Biochemist: The target is a bacterial PTS EIIA type-2 domain-containing protein: MKFREIFKSLKVVLDIEASSKDDAIRKLVDYLPVEKTKKELLYNAIMKRESLGSTGIGDGIAVPHARSLIPKDMCIVIGRLKNPIDFNSLDGKPVKLLFLIVAPPHDTKNRYLITLGKIAELSREISRDKRIFEVETEEEFVNELEKLLDKKS

The starting nanobody is: QVQLVESGGGSVQAGGSLRLSCAASGSISDLKSVGWYRQAPGKQRELVAAITGDGDTAYADFVKGRFTISRDNAKNTVYLQMNSLKPEDTAVYYCKAARPNRVNPNRLDNYWGQGTQVTVSS

The predicted pose of the binder on its target:
């Protein structure tokens, strides 16, 4: 599955100020393309999933996620924080980069699970490539992320 | 149960240095990470620096280059060396430890010290 299929509905936000897991997730939910009145429900769904175990997958990366009837299709918001925060990640490292993912319960092509798997695989490549943390614009961020996902571009 | 005791706080003039210590009641080699946080009046508590059991470090952008976190496993102590202090560094500094939960190792338990005051005058 190629970058454009995974990140069909993508918003990138750089240098977000957040002091906690809750604050970071709430700020990213605000960028989802859903009605404002539904954003609290999505926040609660994501935090409910987070309470079962941290989505901090290591090396400063987290993937807060949930299934919900609210989005029409899978949506991804990528947030790069200005300062790292405690996320209770399994490797004990604070988190600076979040991939927030919401998807409907019915996903006949398993896009949700495939996307989570690809982001986890990509996170190892991000840990080795410092440019994704140093780029100054959303366009540069997206271009660097695309290179990491697609070997031949 | 992990008890954390901070020390080394105090008053210093701008440009000065302080070294904070966080002594743990048990072996710090069992901890996933130890971090320093600070809370200034009217602000939320924020990460300053963290060190993992493997020795990897992370710093907030506002203190990078001036502060150094380190650990001494033999003394079960984590240090924060604070150089080139500024008045905006004035805060209560807290030590936090994270340890794998004994029932669910996919979760971390957090333990906090009571804090030490750092005051930087101009």
């Amino acid at each position: 599955m190629k970058f454009r299929e995974i990140f069909k509905s993508l918003k990138v936000v750089l240098d977000i100020e957040a002091s906690s897991k809750d604050d970071a997730i709430r700020k990213l939910v605000d960028y989802l393309p859903v009605e404002k009145t539904k954003k609290e429900l999505l926040y609660n769904a994501i935090m409910k999933r987070e309470s079962l175990g941290s989505t901090g997958i290591g090396d400063g990366i987290a993937v807060p996620h949930a299934r919900s009837l609210i989005p029409k299709d899978m949506c991804i918001v990528i947030g790069r924080l200005k300062n790292p925060i405690d996320f209770n990640s399994l490797d004990g490292k604070p988190v600076k980069l979040l991939f927030l993912i919401v998807a409907p319960p019915h996903d006949t092509k398993n896009r949700y699970l495939i996307t989570l798997g690809k982001i986890a695989e990509l996170s190892r490549e991000i840990s080795r490539d410092k440019r994704i943390f140093e780029v100054e614009t959303e366009e540069e961020f997206v271009n660097e992320l695309e290179k990491l996902l697609d070997k031949k571009s | 149960q992990v008890q954390l005791v901070e020390s080394g706080g105090g008053s210093v003039q701008a440009g000065g240095s302080l070294r904070l210590s966080c002594a743990a009641s048990g072996s710090i080699s069992d901890l996933k990470s130890v971090g320093w946080y600070r809370q200034a009046p009217g602000k939320q508590r924020e990460l300053v620096a963290a060190i993992t059991g493997d020795g990897d470090t992370a710093y907030a952008d506002f203190v990078k280059g001036r502060f150094t976190i380190s650990r001494d496993n033999a003394k079960n102590t984590v240090y924060l060396q604070m150089n080139s202090l500024k008045p905006e560094d004035t805060a209560v500094y807290y030590c936090k430890a994270a340890r794998p939960n004994r029932v669910n190792p996919n979760r971390l338990d957090n333990y906090w010290g009571q804090g030490t005051q750092v005051t930087v005058s101009s």

None of these binders has been made or assayed; structures and binding outcomes alike are predictions.

The first trial is Asp54Ser+Pro105Arg, numbering sequentially along each chain. Binder Asp54 in CDR2 has no stable contact, and Pro105 in CDR3 grazes target Leu90. Should this variant bind worse than the start?

Structural biologist: No, it is predicted to bind better and becomes the parent sequence. Neither new residue adds a contact, but binder Leu108 now rests against target Leu90, so the benefit may come indirectly from how CDR3 sits.

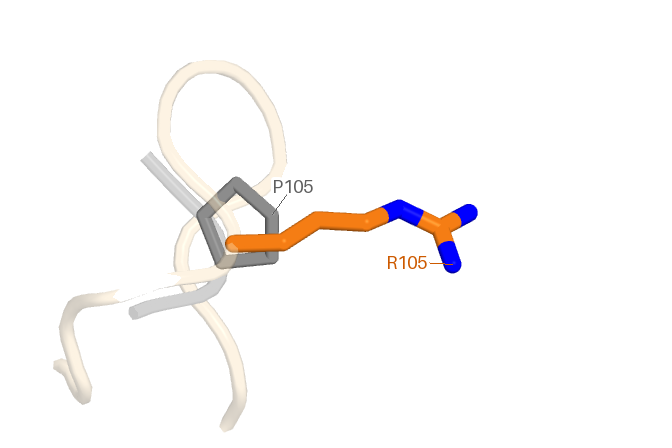
Pro105Arg, with the old side chain gray and the new orange; target residues, blue in close-ups, are too distant to appear here. Dashes in these pictures mark polar contacts in a single prediction; only those that persist from model to model count as bonds in the text.

Biochemist: Binder Ser33 in CDR1 lies against target Gly92 and hydrogen-bonds to its backbone. Binder Ile28 and Ser54 lack stable contacts, and Arg105 skims target Leu90. Is Ile28Leu+Ser33Arg+Ser54Lys+Arg105Pro deleterious?

Structural biologist: Yes, severely so in the prediction, which finds no reliable binding arrangement. Arginine may be too bulky for the serine's place, though four simultaneous swaps obscure the cause.

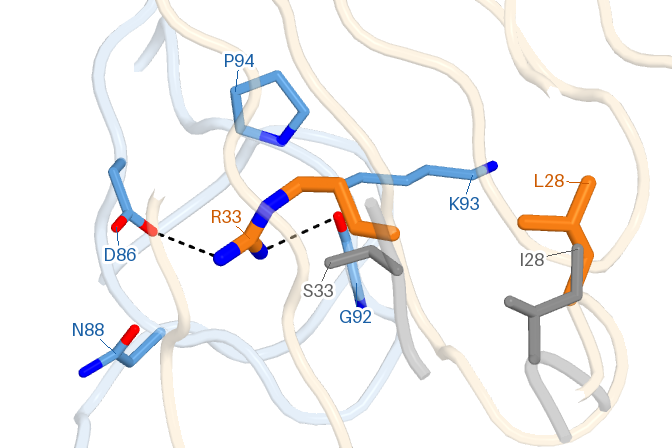
Ser33Arg and Ile28Leu, with target Asp86, Asn88, Gly92, Lys93 and Pro94.

Biochemist: Would Ser33Arg+Leu108Val improve our hit? Besides the serine at target Gly92, it replaces a CDR3 leucine that nestles against target Asn88 and Leu90, with a backbone hydrogen bond to Asn88.

Structural biologist: No, it is a large predicted setback, and the binder cannot be placed with confidence. Ser33Arg is again a suspect, but shortening the leucine could also matter.

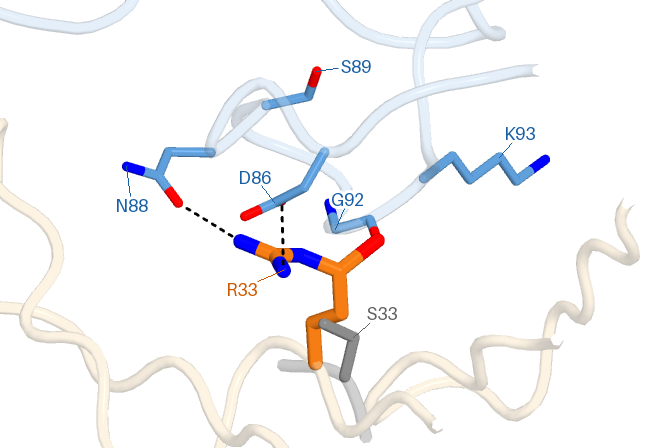
Ser33Arg, with target Asp86, Asn88, Ser89, Gly92 and Lys93.

Biochemist: Binder Arg105 and Asn106 only brush target Leu90. Tighter or looser after Arg105Phe+Asn106Thr?

Structural biologist: Looser, by the prediction. Both replacements still only brush Leu90, so phenylalanine apparently finds no useful hydrophobic packing. The contacts don't explain the loss itself.

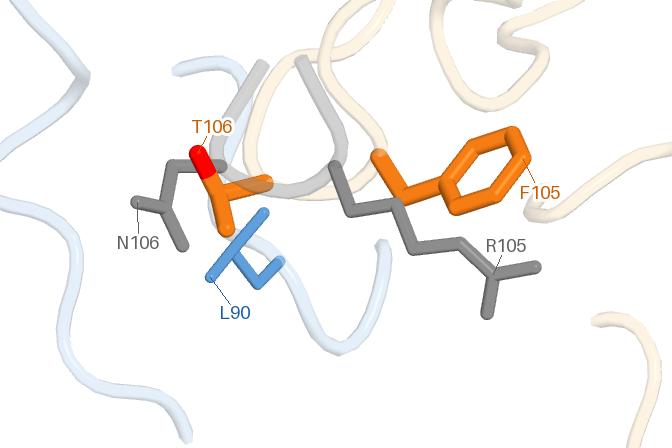
Arg105Phe and Asn106Thr beside target Leu90.

Biochemist: Binder Asp56 in CDR2 lies against target Lys93 and forms a salt bridge with it, while binder Asn106 grazes target Leu90. Does binding rise after Asp56Glu+Asn106Arg?

Structural biologist: No, predicted binding stays about flat, and the parent sequence stands. Glutamate keeps the packing and salt bridge, suggesting that either acid can reach the flexible lysine. Arg106 remains at the fringe of target Leu90.

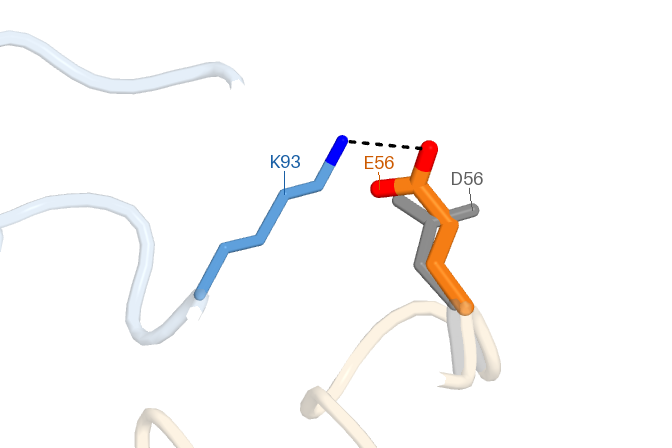
Asp56Glu beside target Lys93.

Biochemist: Binder Leu108 sits against target Asn88 and Leu90, and both its backbone and binder Asn110 hydrogen-bond to Asn88. Would you classify Leu108Phe+Asn110Leu as affinity-enhancing, affinity-reducing or neutral?

Structural biologist: Strongly affinity-reducing, as modelled, with no dependable pose. A leucine side chain cannot hydrogen-bond as asparagine does, and phenylalanine may crowd the site; either could be responsible.

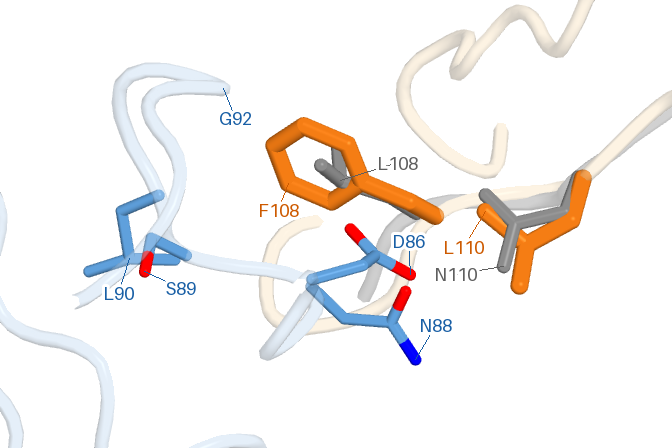
Leu108Phe and Asn110Leu, with target Asp86, Asn88, Ser89, Leu90 and Gly92.

Biochemist: Asn101Ser+Arg102Pro changes two CDR3 residues with no lasting target contact. In deciding what to keep, should we expect worse binding than the parent sequence gives?

Structural biologist: No, we should expect better, and both swaps are carried forward. Neither new residue engages the target, so contacts don't explain the gain. Proline restricts the backbone and might steady the loop, but its effect isn't isolated.

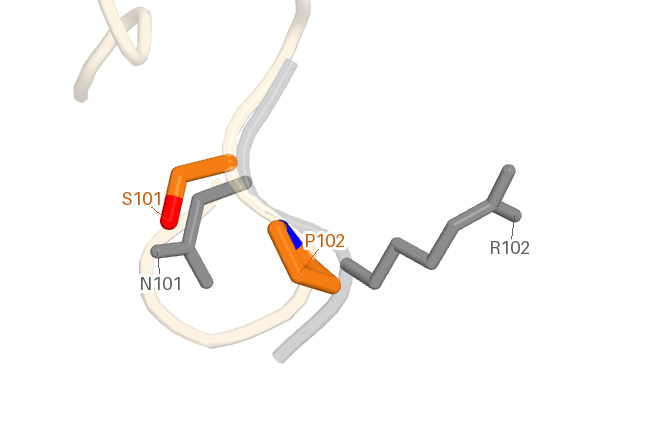
Asn101Ser and Arg102Pro, with no target residue near enough to draw.

Biochemist: Is Tyr59Leu+Asn104Asp+Asn106Ser+Arg107Pro deleterious? The binder's contacts here are all faint: Tyr59 with target Pro84, Asn104 with target Leu52, Asn106 with target Leu52, Gly53, Ser54 and Leu90, and Arg107 with target Leu90.

Structural biologist: Yes, it is predicted to be highly deleterious, and no convincing complex emerges. Proline might distort the backbone next to binder Leu108, though any of the four could contribute.

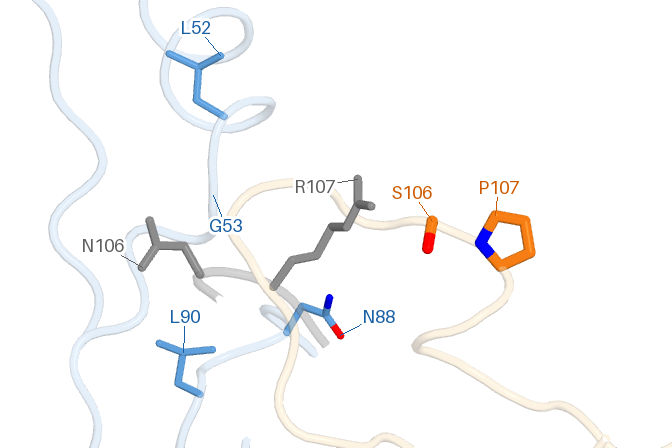
Arg107Pro and Asn106Ser laid onto the parent's pose, with target Leu52, Gly53, Asn88 and Leu90.

Biochemist: Binder Ala50 in CDR2 rests on target Pro94. Binder Tyr59 skims target Pro84, Arg105 and Asn106 skim target Leu90, and Asn106 also skims target Leu52 through Ser54. Would Ala50Tyr+Tyr59Thr+Arg105Asn+Asn106Phe be an improvement?

Structural biologist: No, a major computed setback. Tyr50 reaches target Lys93 as well as Pro94, but binder Ala58 loses its packing against that proline. Thr59 has no stable contact, and Asn105 and Phe106 just graze target Leu90. The tyrosine may wedge apart a close fit, although it isn't tried alone.

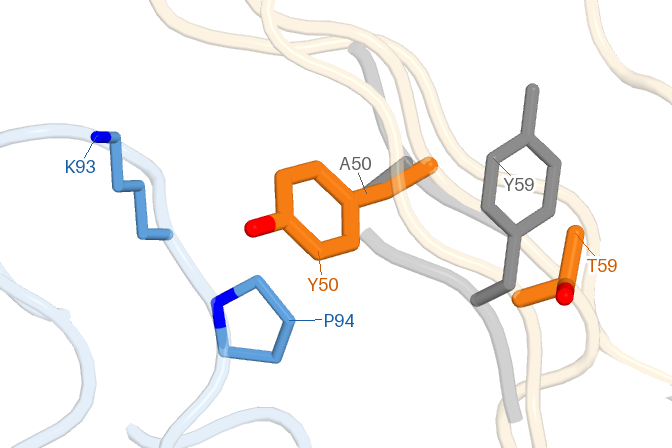
Ala50Tyr and Tyr59Thr, with target Lys93 and Pro94.

Biochemist: Binder Ser33 hydrogen-bonds to target Gly92, and binder Leu108 leans on target Asn88 and Leu90. Tighter or looser after Ser33Glu+Leu108Gly?

Structural biologist: Far looser, the prediction says, without a trustworthy pose. Glycine removes the leucine's packing surface, while glutamate brings bulk and charge close to the target backbone. Both plausibly hurt.

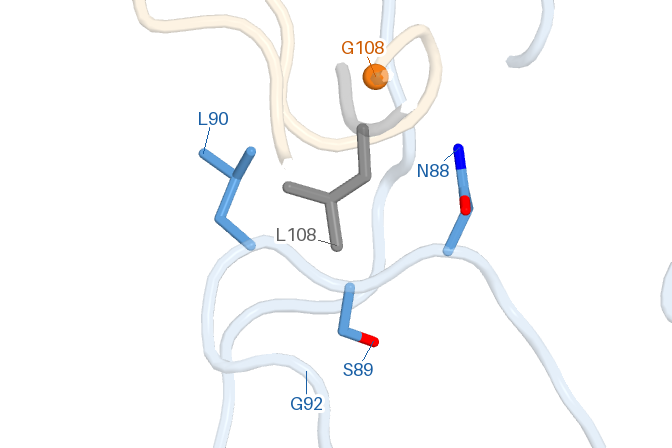
Leu108Gly laid onto the parent's pose, with target Asn88, Ser89, Leu90 and Gly92.

Biochemist: Does binding rise after Ser33Gln+Thr52Tyr+Ser54Glu+Arg105Pro? In the binder, Ser33 bonds to target Gly92, Thr52 lightly touches target Asp91 through Lys93, Ser54 has no regular partner, and Arg105 brushes target Leu90.

Structural biologist: No, predicted binding falls sharply, and the binder's placement is uncertain. Larger residues at binder positions 33 and 52 may leave too little room for the target loop around Gly92.

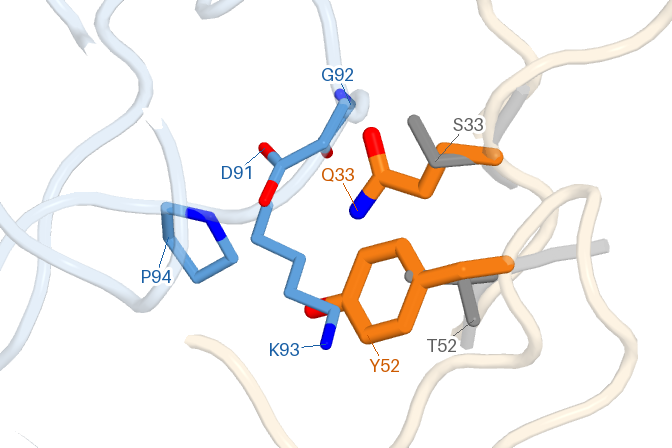
Thr52Tyr and Ser33Gln, with target Asp91, Gly92, Lys93 and Pro94.

Biochemist: How would you classify Arg105Trp+Asn106His: enhancing, reducing or neutral? Both old residues graze target Leu90, and the asparagine also grazes target Leu52 through Ser54.

Structural biologist: It greatly reduces predicted affinity, leaving no credible pose. Such light contacts don't account for so large a loss; perhaps the loop cannot accommodate two rings here.

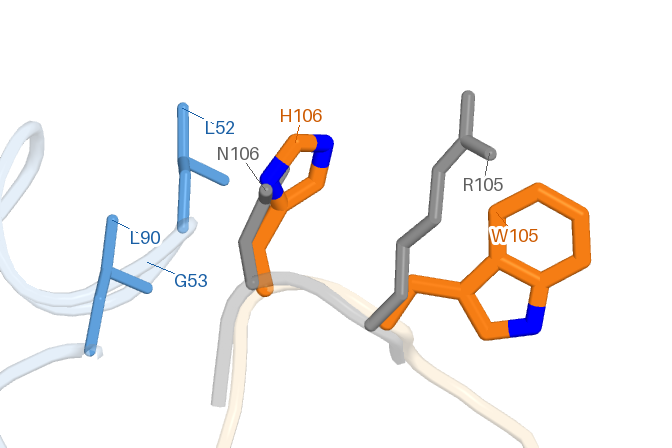
Arg105Trp and Asn106His, with target Leu52, Gly53 and Leu90.

Biochemist: Binder Gly53 and Gly55 in CDR2 and Pro100 in CDR3 have no stable contacts, while Asn106 skims target Leu52 through Ser54 and Leu90. Should Gly53Ser+Gly55Asp+Pro100Ile+Asn106Arg bind worse than the parent sequence?

Structural biologist: No, it is predicted to bind better and becomes the new parent sequence. Of the new residues, only Arg106 even grazes the target, at Leu90. Elsewhere, binder Lys32 now lies against target Leu90 and Asp91, and binder Arg107 hydrogen-bonds to the backbone of target Leu52, although binder Leu108 loses its backbone bond to target Asn88. The loops probably settle differently, with no single swap earning the credit.

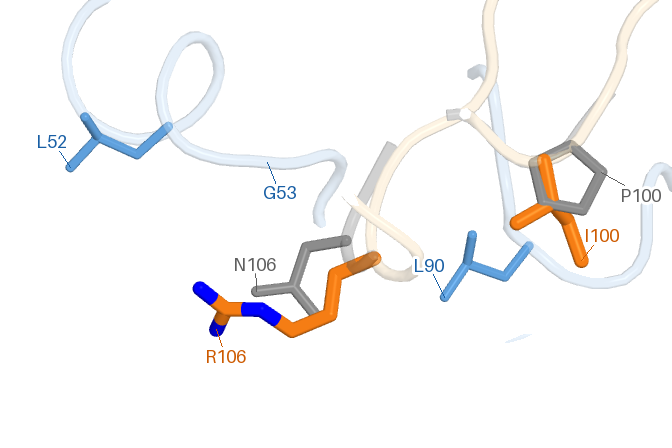
Asn106Arg and Pro100Ile, with target Leu52, Gly53 and Leu90.

Biochemist: Binder Lys32 in CDR1 has that contact with target Leu90 and Asp91, and binder Asn110 hydrogen-bonds to target Asn88. Is Lys32Ile+Asn110Gly deleterious?

Structural biologist: Yes, heavily so in the model, with no well-defined complex. Isoleucine lacks lysine's reach and positive charge beside the aspartate, and glycine has no side chain to bond with. Either loss could explain it.

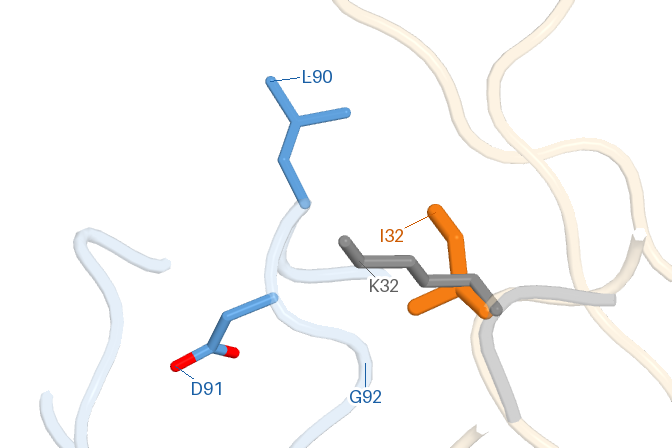
Lys32Ile laid onto the parent's pose, with target Leu90, Asp91 and Gly92.

Biochemist: Would Ser33Trp+Asp56Gly+Tyr59Ile+Arg106Asp improve our hit? Binder Ser33 sits against target Gly92, Asp56 pairs with target Lys93, and Tyr59 and Arg106 brush target Pro84 and Leu90, respectively.

Structural biologist: No, expect a large setback; no reliable pose is found. Tryptophan probably cannot fit where serine does, and glycine cannot form the salt bridge, but their effects aren't separated.

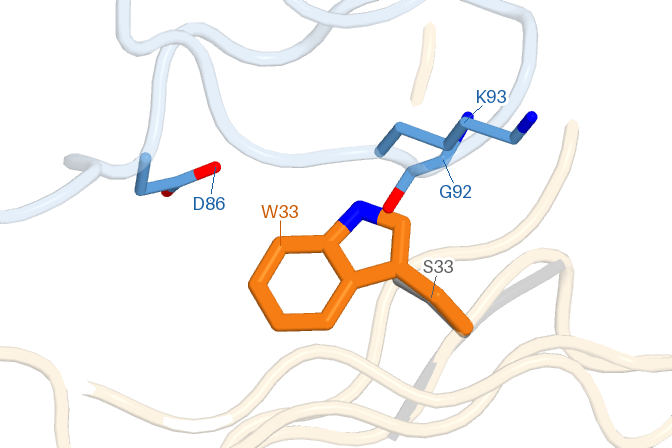
Ser33Trp laid onto the parent's pose, with target Asp86, Gly92 and Lys93.

Biochemist: Tighter or looser after Ser33Thr+Leu108Met? The serine lies against target Gly92, and the leucine against target Asn88 and Leu90.

Structural biologist: Much looser, as computed. Both replacements keep those contacts, Thr33 hydrogen-bonds to the backbone of target Gly92, and binder Lys96 gains a hydrogen bond to target Asn88. However, binder Lys32 loses its packing with target Leu90, and binder Arg107 its bond to target Leu52. Even conservative swaps here may shift the binder enough to spoil contacts elsewhere.

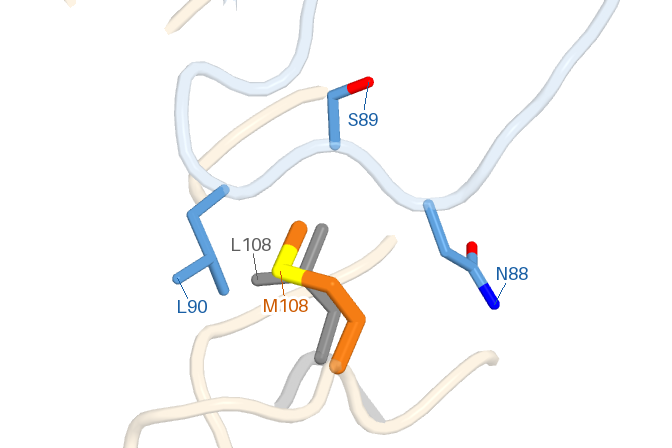
Leu108Met, with target Asn88, Ser89 and Leu90.

Biochemist: Binder Arg106 grazes target Leu90, and binder Asn110 hydrogen-bonds to target Asn88. Does binding rise after Arg106Lys+Asn110Gln?

Structural biologist: No, it is predicted to fall. Lys106 still grazes target Leu90, and Gln110 bonds to target Asp86 as well as Asn88. The contacts don't explain the decline, and an extra hydrogen bond is evidently no guarantee of a gain.

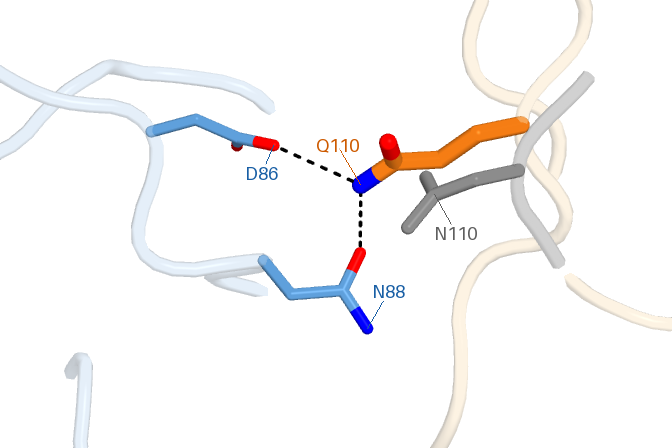
Asn110Gln, with target Asp86 and Asn88.

Biochemist: Which design is best overall?

Structural biologist: The one combining Asp54Ser+Pro105Arg, Asn101Ser+Arg102Pro and Gly53Ser+Gly55Asp+Pro100Ile+Asn106Arg. It has a confidently modelled interface and is predicted to bind far better than the start.

Its sequence is: QVQLVESGGGSVQAGGSLRLSCAASGSISDLKSVGWYRQAPGKQRELVAAITSSDDTAYADFVKGRFTISRDNAKNTVYLQMNSLKPEDTAVYYCKAARISPVNRRRLDNYWGQGTQVTVSS

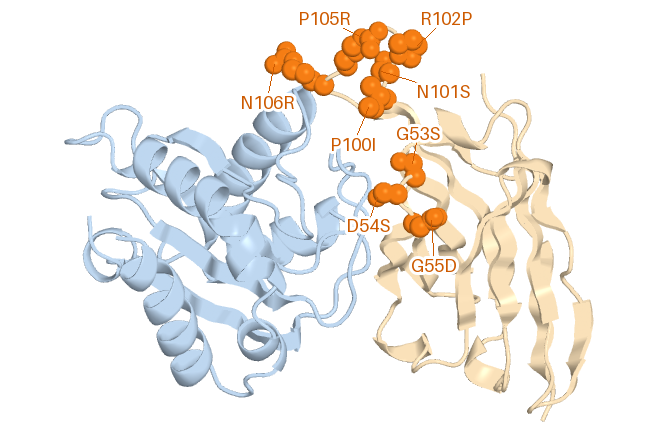
The final complex, with the target pale blue, the binder pale orange and side chains that differ from the start as orange spheres.

Biochemist: What does this target want from a binder?

Structural biologist: The predictions favor a close fit to the target loop from Asn83 to Pro94. That means small binder residues, with Ser33 against target Gly92 and Ala50 and Ala58 against target Pro94. It also means complementary charges: an acid at binder position 56 for target Lys93, which binder Thr52 also touches, and binder Lys96 for target Asp86. Around target Asn88 and Leu90, the binder supplies hydrophobic Leu108, the short amide of Asn110 and the long side chain of Lys32.

Binder Arg107 extends the interface by bonding to the backbone of target Ser51 and Leu52, in a helix. The framework contributes too, with Tyr37 on target Asp86, Leu47 on target Pro84 and Pro94, and Ala60 and Asp61 at target Asn83.

The predictions argue against enlarging binder Ser33 or replacing Leu108 or Asn110, and against aromatic residues at binder positions 50, 52, 105 and 106, though all of these come mixed with other swaps. They favor preserving the central contacts and varying CDR2 and CDR3 positions that touch the target little or not at all, which is where every predicted gain arises.